# Editing a minibinder against a sesame S-protein homolog

The target, an S-protein homolog from Sesamum (possibly one domain of it): MRKYEVHVVNNLPERSPSLFVHCASKDQELINSTLSVHADYNWHFTMKFGATTIFFCRFWWGSKDKSFEVFNSKISYLCDWDGEIKDGICAWSVQEDGFYFANQIQPRGLRKMYGWT

The starting 68-residue binder: DDDDDLDGMTMTFSVYNDGDGEVVEVTVELPNGDTVTVIQRDPEEARKAIREAKRQYPRARLVFRRRR

Co-folded model of the target and the binder:
């Protein structure tokens, strides 16, 4: 079994409208939340051996929205550190032009994965 | 079954200062033992989050704490 943390961090410009987030997996819904700028919405879970864990999130920001899998088997490999026995960190930074991913919470090593719809 | 899931949900609201100001941390313990945490620094947004949580999850057990 391997433990993961998924973070959704609101890095929209200052004075932006709040970011609304709804995330769920097949097995459970997470809470809906309204995130102010710099808020960090996160959860941790254990991925069972032989199981495929998927979390979906939908994001709303003003008139924009986007839905995608914030965690799946491909993402899980991006979260792991080579040779470390630690929880995998899967950090999403929500920005004005889209959604960026890194394997650490600090805004470093970010790569853009999606734009807004 | 839904009642059992709601009975297992606890929302803990922790208020503390992390050196840069007051922070509201909301930790939701889900029925399967996983947790969700939201960390907010804007007091107005934190109050909105508390009101929304009470509205969306009226059967959730709410716990309020102040940490150092």
């Amino acid at each position: 079994m391997r433990k993961y943390e998924v973070h959704v961090v609101n890095n929209l410009p200052e004075r932006s409208p709040s970011l609304f987030v709804h995330c769920a997996s097949k097995d459970q819904e997470l809470i809906n939340s309204t995130l102010s700028v710099h808020a960090d919405y996160n959860w941790h879970f254990t991925m069972k051996f032989g199981a495929t864990t998927i979390f979906f999130c939908r994001f709303w920001w003003g008139s924009k929205d986007k839905s995608f899998e914030v965690f799946n088997s491909k993402i899980s490999y991006l979260c792991d550190w080579d040779g470390e026995i630690k929880d995998g960190i899967c950090a999403w930074s929500v920005q004005e032009d889209g959604f960026y991913f890194a394997n650490q919470i600090q805004p470093r090593g970010l790569r853009k994965m999606y734009g807004w719809t | 079954d839904d009642d059992d899931d709601l009975d297992g949900m606890t929302m803990t609201f922790s208020v503390y200062n992390d050196g840069d100001g007051e922070v509201v941390e909301v930790t939701v313990e889900l029925p399967n033992g996983d947790t969700v945490t939201v960390i907010q620094r804007d007091p107005e947004e934190a109050r909105k989050a508390i009101r929304e949580a009470k509205r969306q999850y009226p059967r959730a057990r709410l716990v309020f704490r102040r940490r150092r």

The binder's third strand paired with the target's strand from Asp40 to His44, while its second strand and helix faced the target stretch from Gln28 to Ser36. All structures and binding effects here came from a prediction model, not from experiments. Each candidate was built on the running best and compared with it.

## The paired strands and neighboring loop

The first candidate was p.Leu30Thr/p.Asn32Ser/p.Ile39Trp. Binder Leu30 had grazed target residues 28–30, Asn32 had hydrogen-bonded to target Gln28, and Ile39 had paired with the backbone of target Asp40. The predicted effect was negative. The model could not place this binder reliably, leaving the cause unclear.

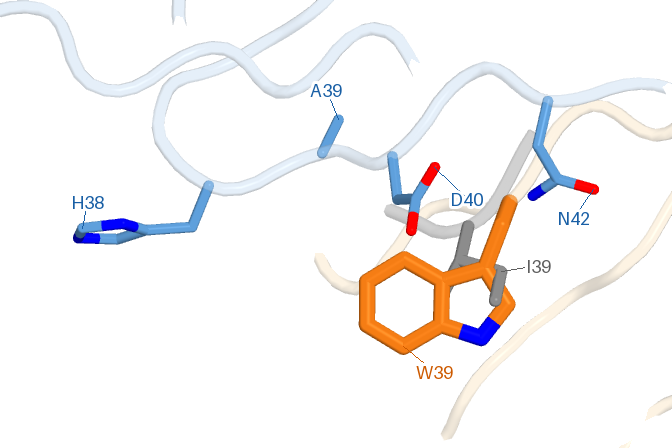
p.Ile39Trp near target Asp40 and Asn42, with the old side chain gray, the new one orange and target residues blue. The close-ups each come from a single predicted structure, whose polar contacts are dashed; the discussion ignores those that don't recur across predictions.

Next, p.Thr37Ile/p.Ile39Leu changed two residues paired with the backbones of target Asn42 and Asp40. The predicted effect was neutral, and neither edit was kept. Both replacements added packing and preserved the pairing, which probably depended little on these side chains.

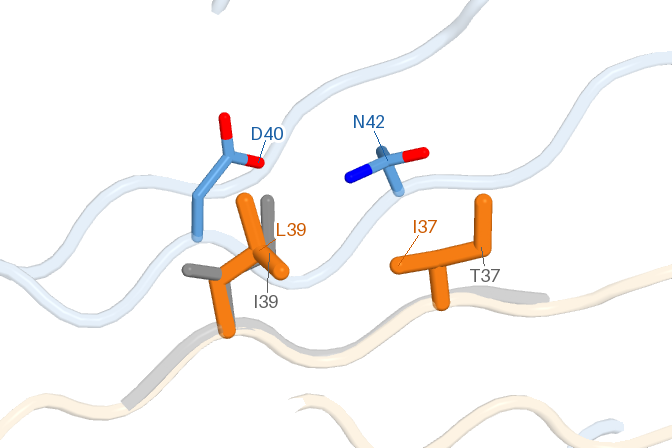
p.Thr37Ile/p.Ile39Leu beside target Asp40 and Asn42.

In p.Val36Asn/p.Tyr57Trp, the valine had rested against target Leu30, Tyr41 and Trp43, while the tyrosine had touched target Ile31 and bonded to Asn32's backbone. By the model, this candidate was far more likely to bind, and it became the running best. Binder Asn36 packed against target Leu30, Ile31 and Trp43 and hydrogen-bonded to the backbones of Ile31 and Asn42. Binder Trp57 covered target Leu30 and Ile31. Satisfied backbone groups and a broader ring may both have helped.

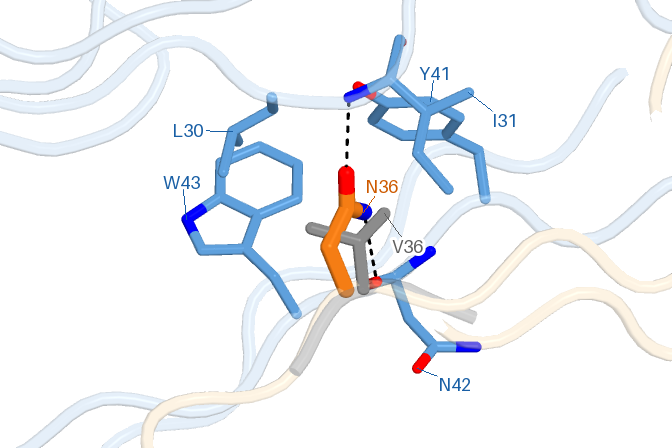
p.Val36Asn among target Leu30, Ile31, Tyr41, Asn42 and Trp43.

Then p.Asn36Ile/p.Gln56Asp replaced that asparagine and a helix glutamine that had contacted target residues 30–32, partly through backbone hydrogen bonds. The predicted effect was strongly negative, with no dependable placement. Neither new side chain would normally donate a hydrogen bond, a plausible explanation.

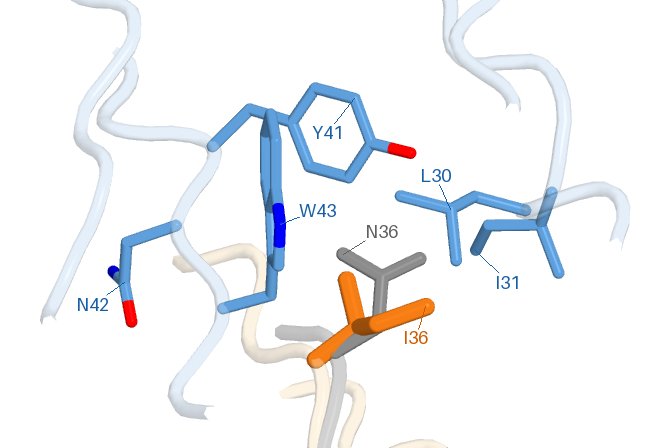
p.Asn36Ile with target Leu30, Ile31, Asn42 and Trp43.

With p.Leu30Phe/p.Thr35Ser, the old leucine had leaned on target Gln28 and the threonine had paired with target His44. A large positive predicted effect made this the running best. Binder Ser35 kept the pairing, while Phe30 reached both Gln28 and Leu30 of the target. The ring's wider coverage was the likelier contributor, though the edits were not separated.

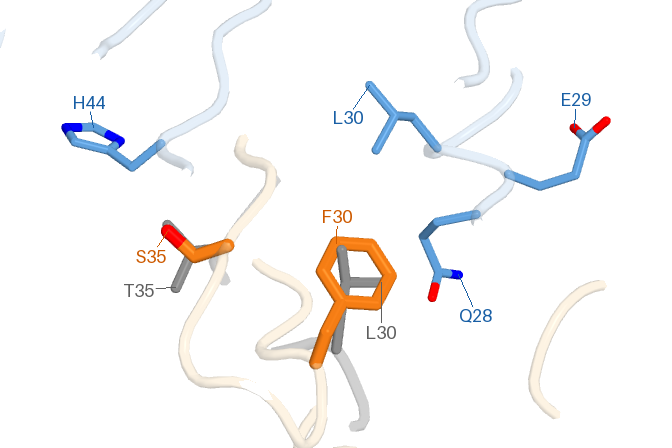
p.Leu30Phe/p.Thr35Ser near target Gln28, Leu30 and His44.

## The helix and flanking strands

Candidate p.Ser35Glu/p.Gln40Leu/p.Glu52Met altered the partner of target His44, a glutamine bonded to target Thr34 and Ser36, and a helix glutamate touching target Asn32. The model rated it much less likely to bind, and it was dropped. The binder shifted: Glu35 bonded through backbone to target Gln28 instead of His44, Leu40 met target Tyr41, and Met52 touched target Phe20 and Asn32. Disturbed strand pairing may have been the cost.

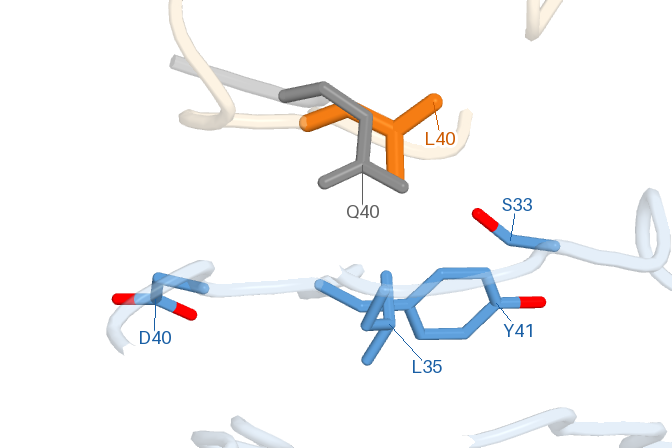
p.Gln40Leu near target Leu35 and Tyr41, with the old binder laid onto the new pose.

The pair p.Phe30Ala/p.Glu52Asp shortened the side chains touching target Gln28 and Leu30, and target Asn32, respectively. Its predicted effect was sharply negative. Binder Ala30 had no lasting contact and Asp52 only brushed target Asn32, so both apparently lacked reach.

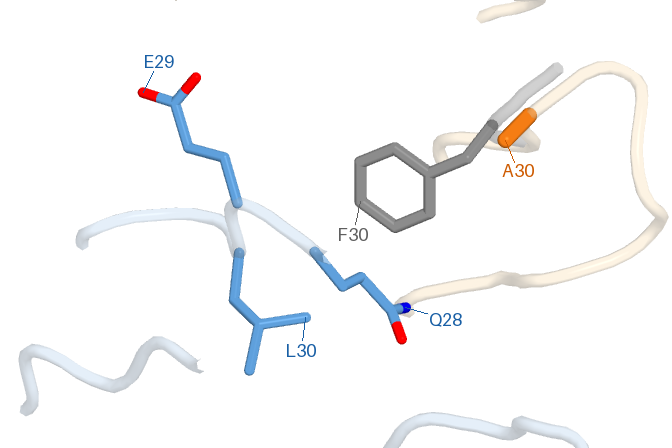
p.Phe30Ala opposite target Gln28, Glu29 and Leu30.

In p.Gln40Met/p.Glu45Met/p.Glu52Asp, the original residues had bonded to target Thr34 and Ser36, bonded to Ser18 and Thr34, and touched Asn32, respectively. Predicted binding held level, and the running best stayed. Binder Met45 packed on target Thr34 and Ser36, while Met40 and Asp52 hardly made contact. Tolerance of Asp52 here suggested that losing Phe30 had driven the previous decline.

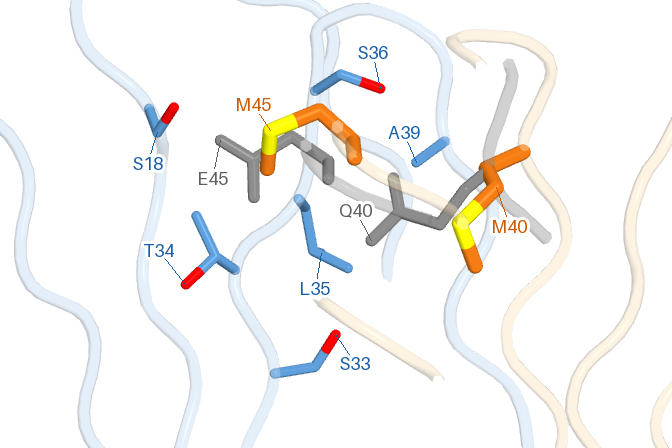
p.Gln40Met/p.Glu45Met near target Ser18, Thr34, Ser36 and Ala39.

Next came p.Glu29Ile/p.Gln40Met, changing a second-strand residue without stable target contacts and the glutamine bonded to target Thr34 and Ser36. This candidate was less likely to bind, by the model. Neither replacement held a contact, and binder Glu45 lost its bond to target Thr34. Since Met40 had just been tolerated, Ile29 may have acted indirectly.

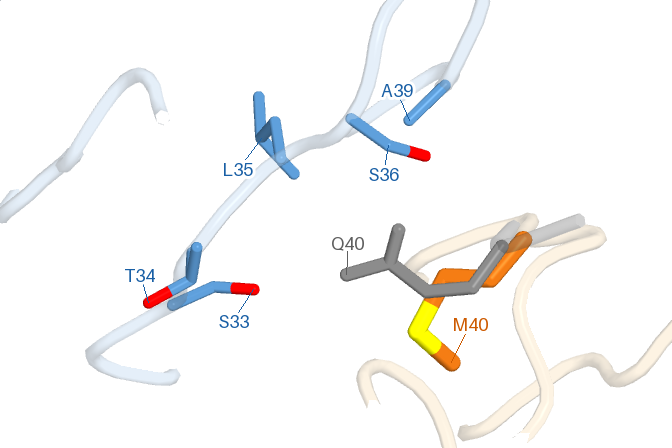
p.Gln40Met beside target Thr34, Ser36 and Ala39.

The edits p.Val26Leu/p.Asp42Glu lengthened residues that had skimmed target Ile31 and Ser36. The predicted effect was negligible, so neither was retained. Both now packed against those partners, but these peripheral contacts seemingly added little.

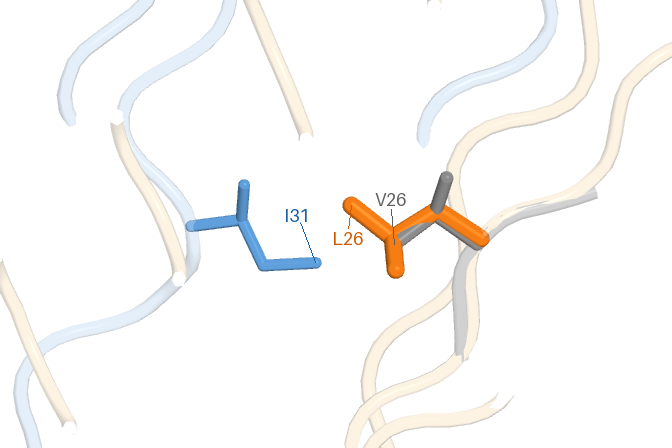
p.Val26Leu beside target Ile31.

Candidate p.Phe30Leu/p.Arg55Glu replaced the ring on target Gln28 and Leu30, plus an arginine grazing target Asn32. The predicted effect was heavily negative. Binder Leu30 reached only target Gln28, Glu55 made no steady contact, and Glu52 let go of target Asn32. This again pointed to the ring, although the charge reversal could have contributed.

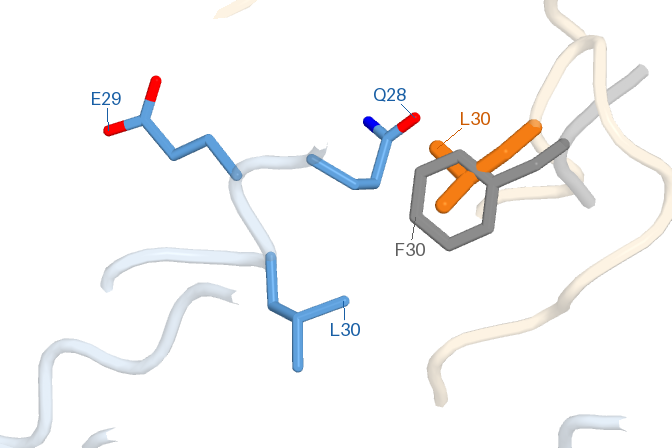
p.Phe30Leu facing target Gln28, Glu29 and Leu30.

In p.Phe13Val/p.Glu45Leu/p.Arg51Glu, only binder Glu45 had engaged the target, bonding to Ser18 and Thr34 and touching Ser36. The predicted effect was positive, and all three edits entered the running best. Binder Leu45 lay across target Thr34, Leu35 and Ser36, and Gln56 gained a bond to target Glu29. Leucine may have fitted this surface better than glutamate or methionine, but indirect effects from the other two edits, both still out of contact, remained possible.

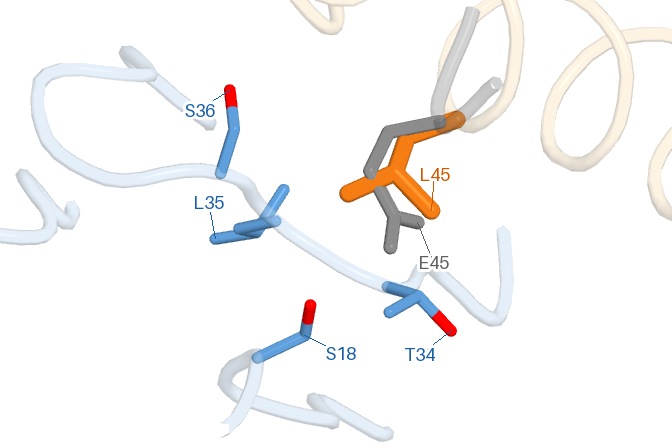
p.Glu45Leu with target Ser18, Thr34, Leu35 and Ser36.

## The center and rim of the interface

Then p.Gln40Met/p.Arg67Leu exchanged the glutamine contacting target Thr34, Ser36 and Ala39, and a fourth-strand arginine with no stable contact. The model found binding about equally likely, and neither edit was adopted. Binder Met40 kept only the packing on target Ala39, suggesting that the glutamine's hydrogen bonds were dispensable.

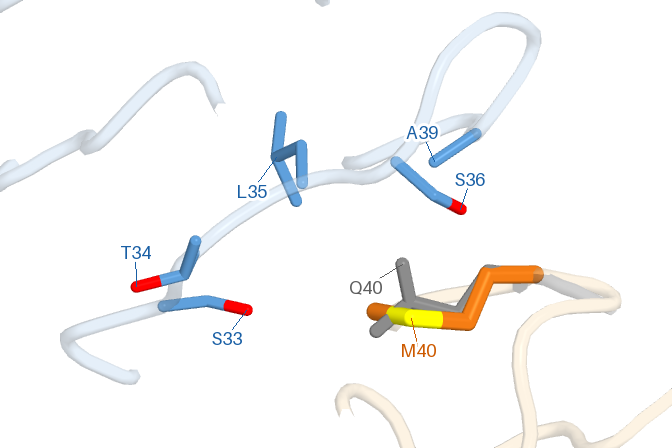
p.Gln40Met near target Thr34, Ser36 and Ala39.

Candidate p.Pro31Ala/p.Lys48Glu changed a loop residue and a helix residue, neither in regular contact with the target. Its predicted effect was neutral, leaving the running best in place. Binder Glu48 merely grazed target Thr34 and Ala31 stayed clear, consistent with minor roles.

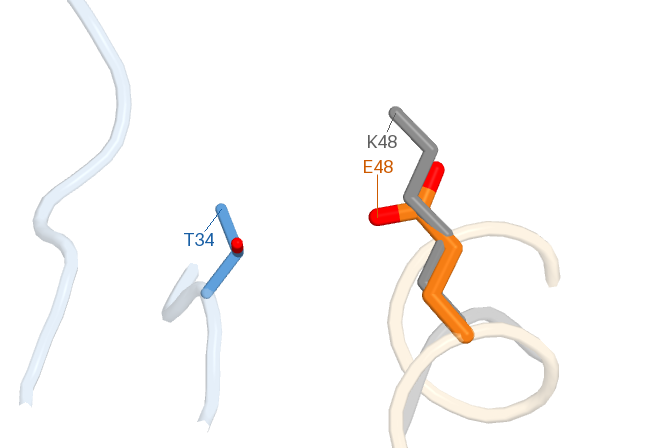
p.Lys48Glu near target Thr34.

With p.Asn36Gln/p.Gln56Tyr, the old asparagine had bonded to the backbones of target Ile31 and Asn42, and the glutamine to target Glu29, Leu30 and Asn32. The model judged the result less likely to bind. Binder Gln36 kept the bond to target Ile31 but traded Asn42 for Tyr41, while Tyr56 packed on target Glu29 and Ile31 without hydrogen bonds. Amide length and the lost bonds may both have mattered.

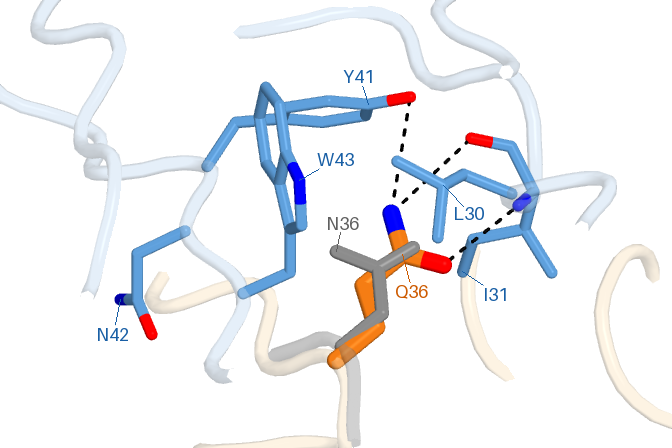
p.Asn36Gln among target Ile31, Tyr41, Asn42 and Trp43.

The pair p.Val28Ile/p.Gln40Met altered a valine against target Ile31 and, again, the glutamine at target Thr34, Ser36 and Ala39. Predicted binding was essentially unchanged, and the edits were set aside. Binder Ile28 still touched target Ile31 and Met40 touched Ala39, so the added methyl at 28 apparently offered little.

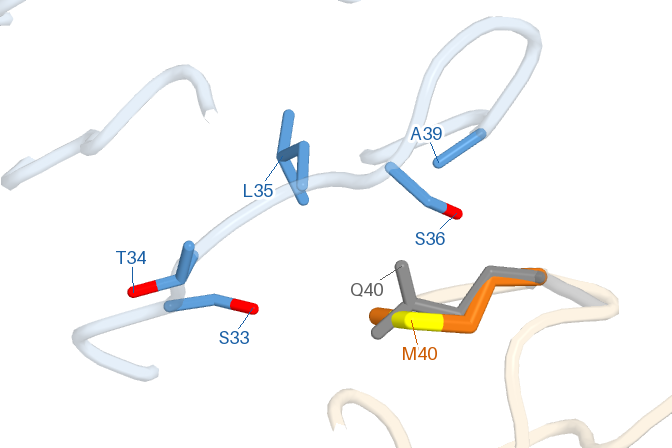
p.Gln40Met alongside target Thr34, Ser36 and Ala39.

In p.Ser35Lys/p.Arg41Phe, the serine had paired with target His44 and the arginine had brushed target Ser36. The predicted effect was negative. Binder Lys35 preserved the pairing and Phe41 met target His38 and Ala39, but Gln40 and Leu45 lost their packing on target Ala39 and Leu35. These contacts did not clearly explain the decline.

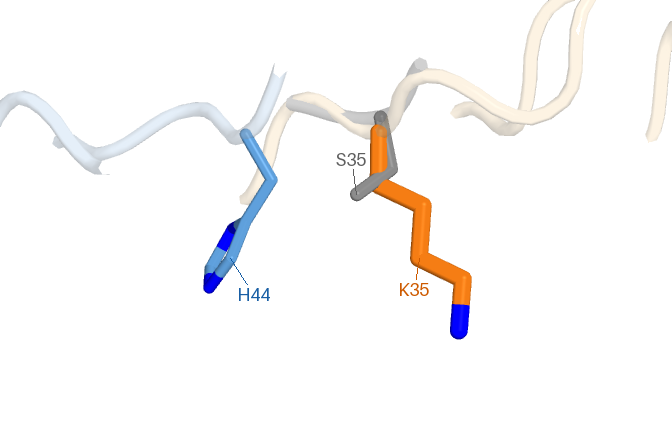
p.Ser35Lys opposite target His44.

## The whole interface

The best design overall carried p.Phe13Val/p.Leu30Phe/p.Thr35Ser/p.Val36Asn/p.Glu45Leu/p.Arg51Glu/p.Tyr57Trp. By the model, it was far more likely to bind than the start, and its interface was predicted with confidence.

Its sequence: DDDDDLDGMTMTVSVYNDGDGEVVEVTVEFPNGDSNTVIQRDPELARKAIEEAKRQWPRARLVFRRRR

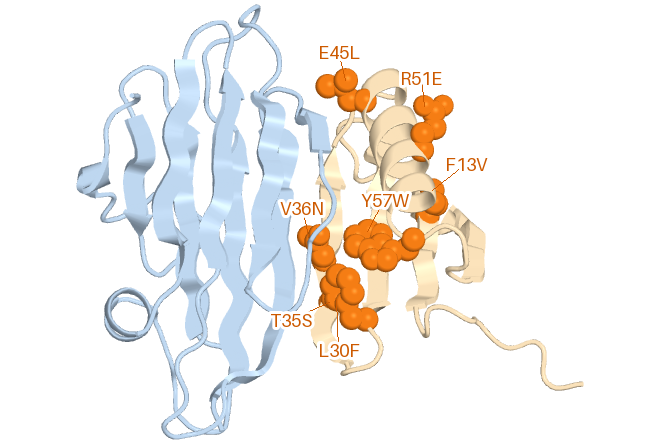
The final complex, with the target pale blue, the binder pale orange and side chains that differ from the start as orange spheres.

The predictions favored a binder strand whose positions 35, 37 and 39 paired with the backbones of target His44, Asn42 and Asp40. Small serine suited position 35, whereas candidates with long, charged residues there fared worse. At binder 36, they favored a short amide bridging the backbones of target Ile31 and Asn42.

Around target residues 28–32, the preferred combination was aromatic Phe30 and Trp57, a small hydrophobic residue at 28, and Gln56 supplying hydrogen bonds. Leucine at binder 45 suited target residues 34–36, while position 40 usually tolerated methionine. Because edits always came in groups, these individual preferences remained inferences. The predictions argued against shrinking binder Phe30, replacing Asn36 and Gln56 together, or shifting the strand pairing.